Reading a minibinder's interface with an AAA+ ATPase domain

The binder covers a surface where a strand of the target runs beside a helix, with greasy side chains in the middle and charged ones around the rim. The target is an AAA+ ATPase domain-containing protein from Bacillota, and the binder is an 84-residue miniprotein. All structures and binding outcomes here are computed, not measured.

Target sequence: MKFSKVLLDDIILTSDNKEKIKDIILEFKQKELLQTYKLNPKTKILFCGPPGCGKTVTAESIANELQLPLLYTRFDSIISSYLGETATNLRKVFDFAKEGEWVLFFDEFDSIGKSRSIDSEHGELKRVVNSFLQLLDNFSKNTMVIAATNYETIIDKALWRRFDEVIYFGMPKEDDIEKFIRLKLRNYYHKELNIERHLNNLVGLSYADIERICYESIKKMVLDGLDKINDSLFEKIILKERDRRELIKKSMG

Starting binder: MDDDSYALIVLLSADEDPDDKRQRLRDFLDDNDFDFDDDDDFDDDGWITFTVYVPNLEELDNVEDHIDDFADEHGINIILFRRR

The predicted pose of the binder on its target:
Amino acid sequence: MKFSKVLLDDIILTSDNKEKIKDIILEFKQKELLQTYKLNPKTKILFCGPPGCGKTVTAESIANELQLPLLYTRFDSIISSYLGETATNLRKVFDFAKEGEWVLFFDEFDSIGKSRSIDSEHGELKRVVNSFLQLLDNFSKNTMVIAATNYETIIDKALWRRFDEVIYFGMPKEDDIEKFIRLKLRNYYHKELNIERHLNNLVGLSYADIERICYESIKKMVLDGLDKINDSLFEKIILKERDRRELIKKSMG
Amino acid sequence: MDDDSYALIVLLSADEDPDDKRQRLRDFLDDNDFDFDDDDDFDDDGWITFTVYVPNLEELDNVEDHIDDFADEHGINIILFRRR
Repeated sequence: MKFSKVLLDDIILTSDNKEKIKDIILEFKQKELLQTYKLNPKTKILFCGPPGCGKTVTAESIANELQLPLLYTRFDSIISSYLGETATNLRKVFDFAKEGEWVLFFDEFDSIGKSRSIDSEHGELKRVVNSFLQLLDNFSKNTMVIAATNYETIIDKALWRRFDEVIYFGMPKEDDIEKFIRLKLRNYYHKELNIERHLNNLVGLSYADIERICYESIKKMVLDGLDKINDSLFEKIILKERDRRELIKKSMG
Repeated sequence: MDDDSYALIVLLSADEDPDDKRQRLRDFLDDNDFDFDDDDDFDDDGWITFTVYVPNLEELDNVEDHIDDFADEHGINIILFRRR
């Protein structure tokens, strides 16, 4: 099953973030022009913010706007093994990405600061970070690199300054929630659904949580033989998802 | 670029018994009816690339998990990318 390409206009971004991202896209598209003035495009981007707040889908939209494939990898899958293997894997990731034009996306970048090694060695973590920084500094200008972190973990200041741009993805505000729900409910949104009534139960949820609520609402609507989503159905799904979220929170801890 | 397909790119390290490890991954992919291509030869650093074609987003997580589990069980070092 194939999905439509997600473009920048298909996602909810703050005005500030949208402007930064549009500038990044323009610089990359015009990199030859910039080079004639001895200038470089921004190609090393850090996305910060809580999980489920649009980092991955934004990277996907950037890749689609650039007409480049997205290479997605989780950083913790690279660094969860022995030090020697980790350094070799990091080099191979960048060597592979060098052989073309990509948007290279490292998810869960904060795992650098949260080594879970039983034999934790202070030097082991530092060597991984230094290897990544050296690879990043020397990497091709033909590939955009985006690292995503769930900001709430501490990342070394040295890492922050190695990125050309930092973009923060915050939890949705009330106005953002309403816009997002209207977008995700598509033609099944009806004036009989008063989104404002539900905002108190939606504040504090991530975009991913709200998207799931919208998805489950449409599914319930279809299964019940309805053609529009009303307040009663929507509220029921919201409460179910909050209960699910609380169960997940308890199991984590 | 074919934006109608999803792929997992699997980089397989071949420090020891390269032909055996390559063949074991091929057999695993065939046994699970996964559609794939692999490169003709290992590169200069001893890695070979498999491209595993996935029909939809729902299967992407499942296929990735199967390949990860296989690699762990057999002690094979791999790197996975999702190509979208």

The binder's last strand pairs with the target's strand at Leu70 and Tyr72. Every swap is made in the binder, and each mutant is compared with the baseline, the best design so far.

1. What does I78V + F81L do to the binder's last strand? Ile78 has no steady target contact, while Phe81 rests on the target's Leu71, Thr73, Val93 and Phe96. Predicted binding is improved, and this mutant becomes the baseline. Val78 also makes no steady contact, and Leu81 keeps Thr73, Val93 and Phe96. Leucine may fit this greasy patch more comfortably than a rigid ring, though neither swap is tested alone.

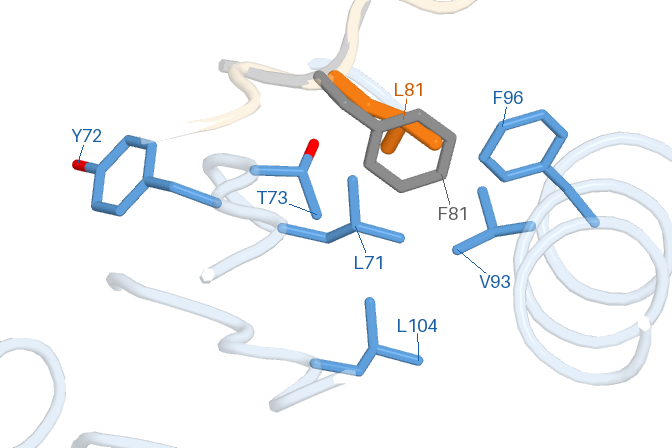
F81L beside target Leu71, Thr73, Val93 and Phe96, with the old side chain gray, the new one orange and the target's residues blue. Dashes in these pictures mark polar contacts in a single prediction; the discussion ignores those that don't recur across predictions.

2. How does L80A + R83S fare? Binder Leu80 makes a backbone hydrogen bond to target Thr73, and Arg83 lies against target Pro69, Leu71 and Trp102. The pair is predicted to be harmful. Ala80 keeps the hydrogen bond, but Ser83 only grazes its neighbours, and binder Arg84 loses its backbone pairing with target Leu70. Serine is probably too short to replace arginine's packing.

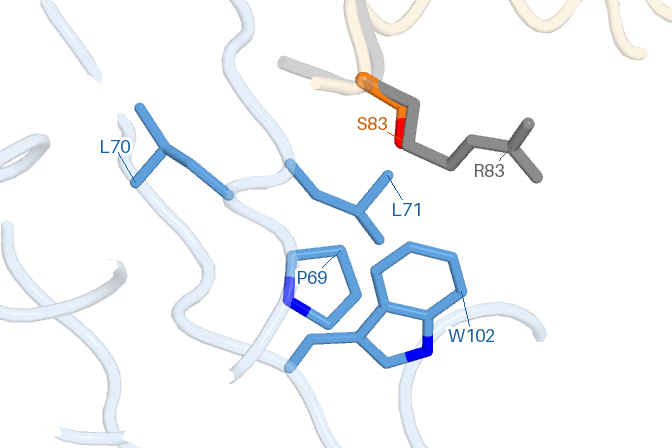
R83S with target Pro69, Leu70, Leu71 and Trp102.

3. What follows from L81F + R84N? Leu81 sits on the target's greasy patch, while Arg84 forms a salt bridge with target Glu60 and both packs and pairs backbones with Leu70. Predicted binding is reduced. Phe81 covers the patch, including target Leu71, but Asn84 merely brushes Pro69 and Leu70. The lost salt bridge and pairing are plausible causes, and the returning ring may contribute.

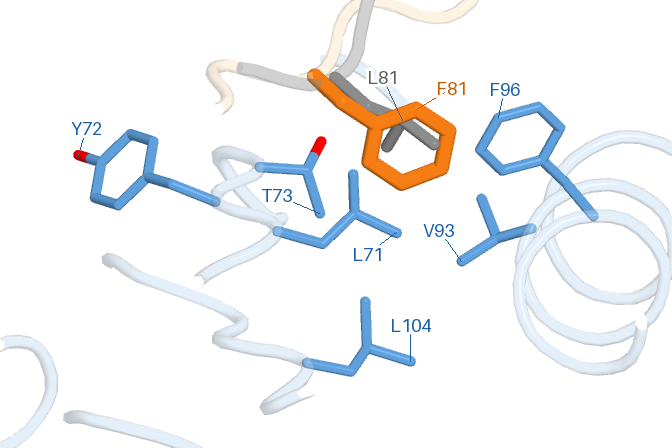
L81F with target Leu71, Thr73, Val93 and Phe96.

4. Where does E64Y + R82E lead? Glu64, on the binder's second helix, has no steady target contact. Arg82 packs and pairs backbones with target Tyr72, close to the like charge of target Arg74. This mutant is expected to be a stronger binder and becomes the baseline. Tyr64 hydrogen-bonds to target Ser77, Glu82 keeps both Tyr72 contacts, and binder Arg84 gains a hydrogen bond with target Lys5. The new bonds, relief from charge repulsion, or both could be responsible.

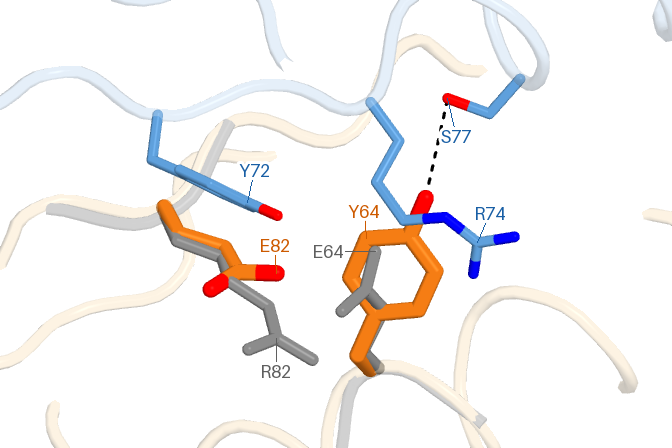
R82E and E64Y with target Tyr72, Arg74 and Ser77.

5. What about E82N + R83Y? Binder Glu82 pairs with target Tyr72, and Arg83 rests on target Pro69 and Trp102. Predicted binding is much weaker. Asn82 preserves the pairing, while Tyr83 lies on target Met1, Leu71 and Trp102. Binder Arg84 loses its bond with Lys5, although polar contacts appear elsewhere, including a salt bridge from binder Asp65 to target Arg74. The ring may unsettle the strand's end, or the charge at 82 may be missed; the contacts do not clearly explain so large a drop.

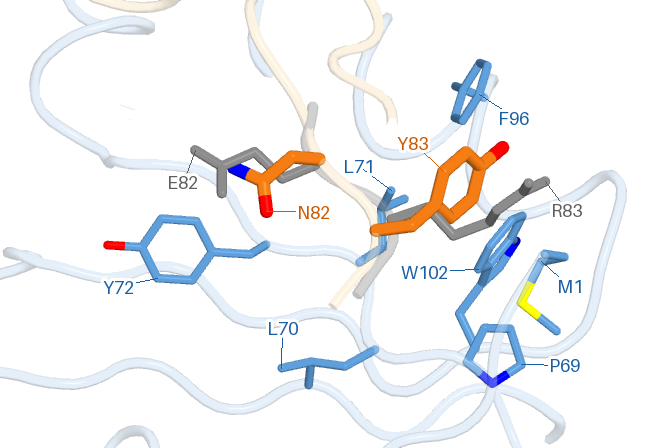
R83Y and E82N with target Met1, Pro69, Leu71, Tyr72 and Trp102.

6. What happens with D4W + L57N? Binder Asp4 only skims target Lys2 and Lys5, and Leu57 hardly reaches target Glu60. Predicted binding is essentially unchanged, so the baseline stays. Trp4 spreads over target Lys5, Gln67, Leu68 and Pro69, while Asn57 remains marginal. Extra packing from a loop at the rim apparently need not pay.

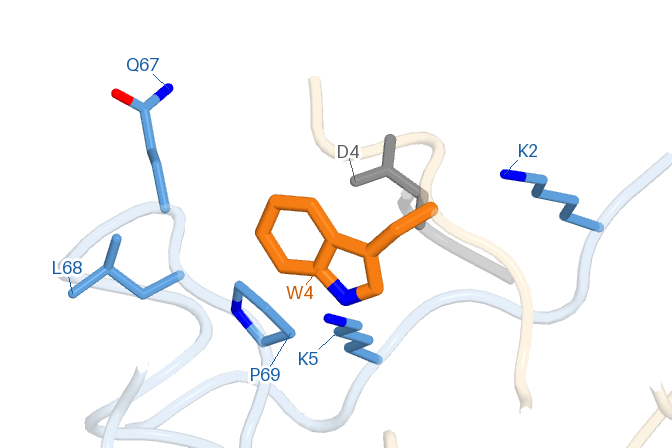
D4W with target Lys2, Lys5, Gln67, Leu68 and Pro69.

7. How does the interface respond to I79Y + R84N? Binder Ile79 packs against Asn89, Lys92 and Val93 on the target helix, and Arg84 engages target Lys5, Glu60, Leu70 and Tyr72. The swaps are predicted to diminish binding sharply. The binder shifts, with Tyr79 hydrogen-bonding to target Thr73 and touching target Ser77, Ile78, Asn89 and Val93. Asn84 retains only the Leu70 pairing, and binder Leu81 slips off target Leu71. A bulky ring may displace the strand just as its end loses an anchor.

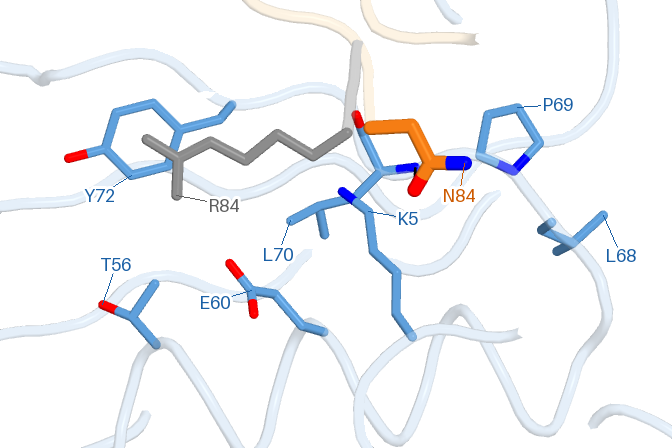
R84N with target Lys5, Glu60, Leu70 and Tyr72.

8. What is the effect of D3E + I79V? Binder Asp3 has no steady contact in the baseline, and Ile79 meets target Asn89, Lys92 and Val93. The pair is predicted to be harmless, with no clear gain, and is not kept. Glu3 stays free, and Val79 touches only Asn89, which binder Trp47 and Asn77 now also contact. Those additions may offset the shorter side chain.

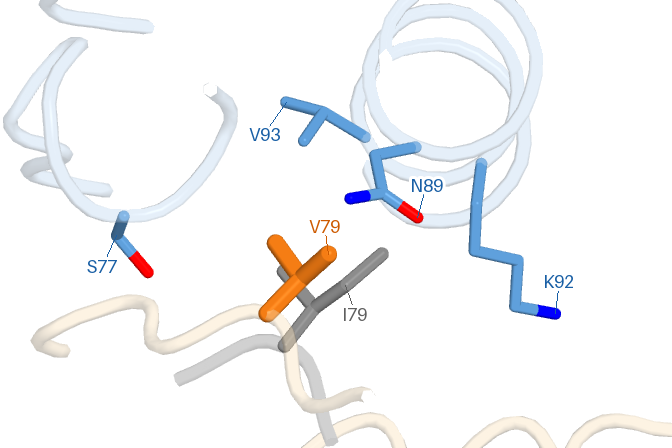
I79V with target Asn89, Lys92 and Val93.

9. What comes of S5L + E58D? Neither Ser5, in the binder's opening loop, nor Glu58, in its second helix, steadily touches the target. Predicted binding stays about level, and the baseline stands. Leu5 leans on target Lys5, while Asp58 makes no lasting contact. As with Trp4, a greasy contact at this edge seems to add little.

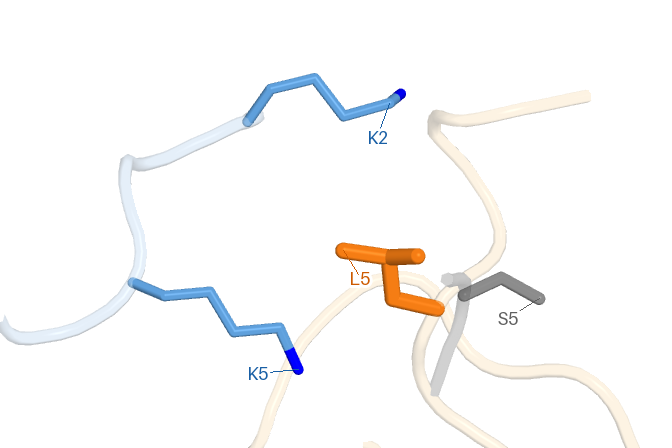
S5L with target Lys2 and Lys5.

10. How does L81R + R83F play out? Binder Leu81 contacts target Leu71, Thr73, Val93 and Phe96, and Arg83 contacts Pro69 and Trp102. This mutant is expected to be a far weaker binder. Arg81 hydrogen-bonds to the backbone of target Val93 but leaves Phe96, and Phe83 adds target Met1 and Leu71. Binder Leu11 loses target Lys92, and Arg84 loses Lys5. Putting a charge in a greasy patch is probably costly, though the ring at 83 may share the blame.

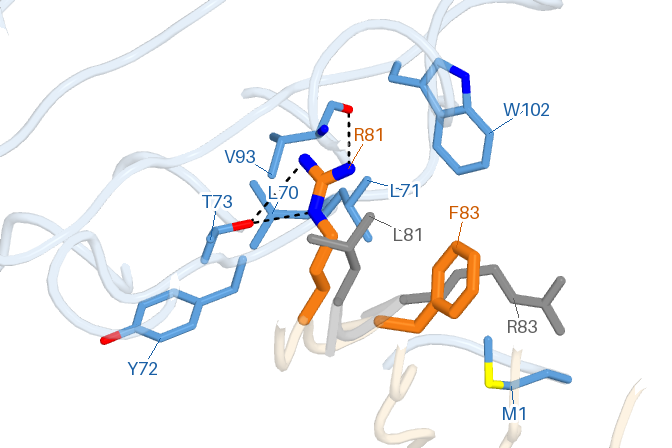
L81R and R83F with target Met1, Leu71, Thr73, Val93 and Trp102.

11. What does D43P + R84E bring? Both old residues form salt bridges, Asp43 with target Lys92 and Arg84 with target Glu60. Predicted binding is weaker. Pro43 has no steady contact, although binder Asp45 takes over the Lys92 bridge. Glu84 still pairs with Leu70 but places a negative charge beside Glu60. Since one bridge is replaced and the other turns to repulsion, position 84 is the likelier cause.

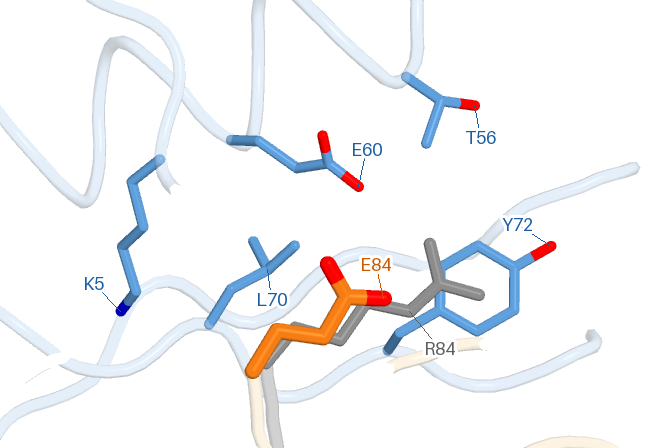
R84E with target Lys5, Glu60, Leu70 and Tyr72.

12. What becomes of the complex with Y64F + E82P? Binder Tyr64 hydrogen-bonds to target Ser77, and Glu82 pairs backbones with target Tyr72. Predicted binding is greatly reduced. The model cannot place this mutant reliably, so its contacts are unknown. Proline lacks the backbone NH used in strand pairing, and phenylalanine lacks tyrosine's hydroxyl, so both hydrogen bonding sites may suffer.

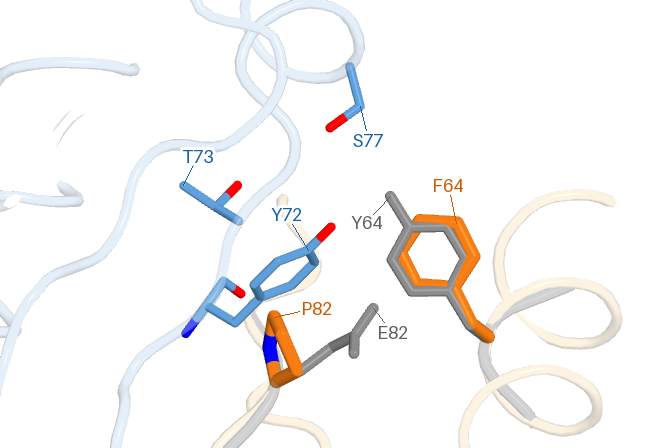
E82P and Y64F laid onto the baseline's pose, with target Tyr72, Thr73 and Ser77.

13. What does L80I + L81F yield? Binder Leu80 now only grazes target Thr73, while Leu81 covers the greasy patch. The swaps are predicted to diminish binding. Ile80 brushes target Ser77, and Phe81 touches the same residues as leucine. Binder Asp45 gains a bridge to target Lys92, but Leu11 loses target Phe96 and Ile79 loses Val93. The larger ring may crowd out its neighbours, consistent with the first mutant, although Ile80 could also matter.

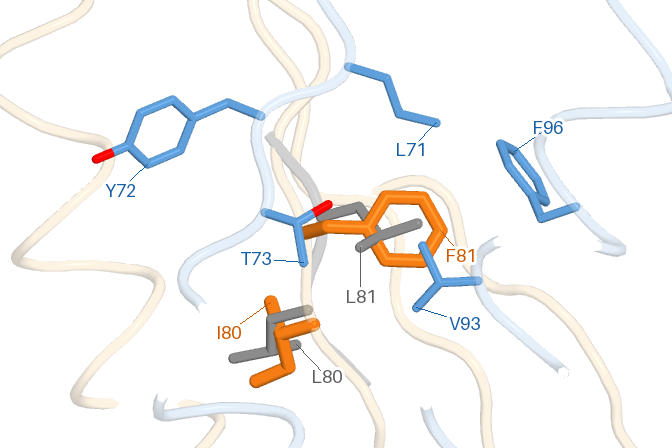
L81F and L80I with target Leu71, Thr73, Val93 and Phe96.

14. How does I79Q + R84F compare? Ile79 lies along the target helix, and Arg84 bonds with target Lys5 and Glu60 while resting on Leu70 and Tyr72. Predicted binding is reduced. Gln79 touches target Ile78 and Asn89. Phe84 keeps the Leu70 pairing and packs on Glu60, Leu70 and Tyr72, but forms no salt bridge. Packing alone seems a poor substitute for arginine's charge, though the polar glutamine may also cost something.

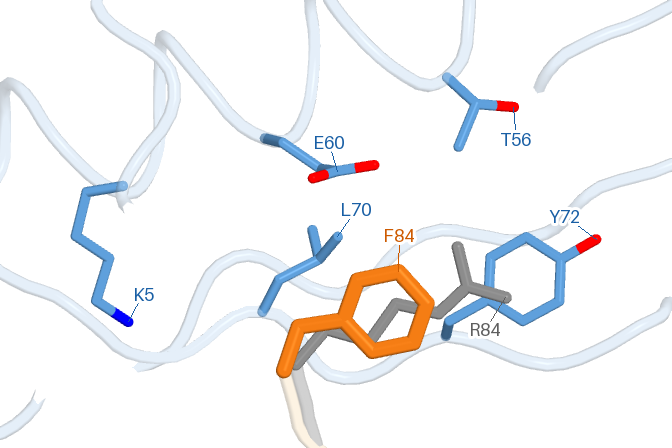
R84F with target Lys5, Glu60, Leu70 and Tyr72.

15. What results from L11K + I79K? Binder Leu11 rests on target Lys92 and Phe96, and Ile79 on Asn89, Lys92 and Val93. The pair is predicted to be very harmful. Lys11 scarcely reaches Phe96 and Lys79 keeps only Asn89, though binder Asp45 gains a bridge to Lys92. Val79 sheds the same contacts without predicted harm, so the likelier causes are lost packing at 11 and new positive charges near target Lys92.

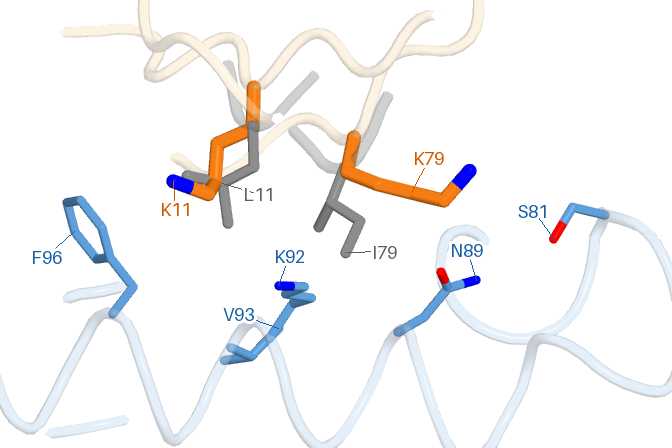
I79K and L11K with target Asn89, Lys92, Val93 and Phe96.

The best design overall is mutant 4, carrying E64Y + I78V + F81L + R82E. Its predicted binding is much stronger than the starting binder's, and its interface is modelled with confidence.

Final binder: MDDDSYALIVLLSADEDPDDKRQRLRDFLDDNDFDFDDDDDFDDDGWITFTVYVPNLEELDNVYDHIDDFADEHGINVILLERR

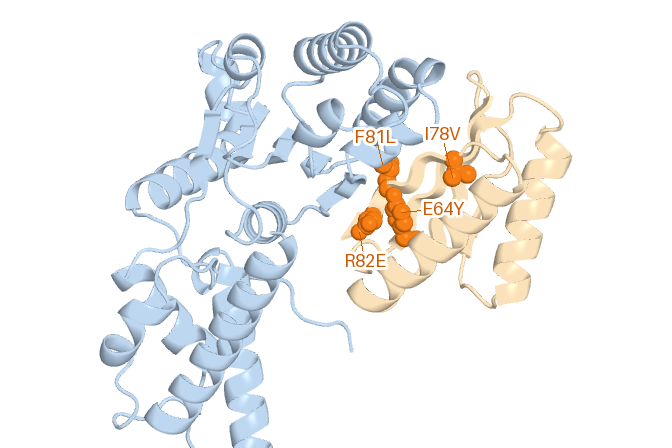
The final complex, with the target pale blue, the binder pale orange and the side chains that differ from the start as orange spheres.

What does this target want? Because the swaps come in pairs, each preference is an inference. The predictions favor a binder strand that pairs with target Tyr72 and Leu70 through positions 82 and 84. They favor leucine at 81 on the Leu71, Val93 and Phe96 patch, flanked by Leu11 and a compact greasy residue, isoleucine or valine, at 79. They also favor arginine at 83 against target Pro69 and Trp102, arginine at 84 opposite Glu60, glutamate at 82 near Arg74, and tyrosine at 64 reaching Ser77.

They disfavor proline in the paired strand, positive charge at 11, 79 or 81, rings at 79, 81 or 83, serine at 83, and giving up the salt bridge at 84. Extra greasy contacts from the binder's opening loop bring no clear predicted benefit.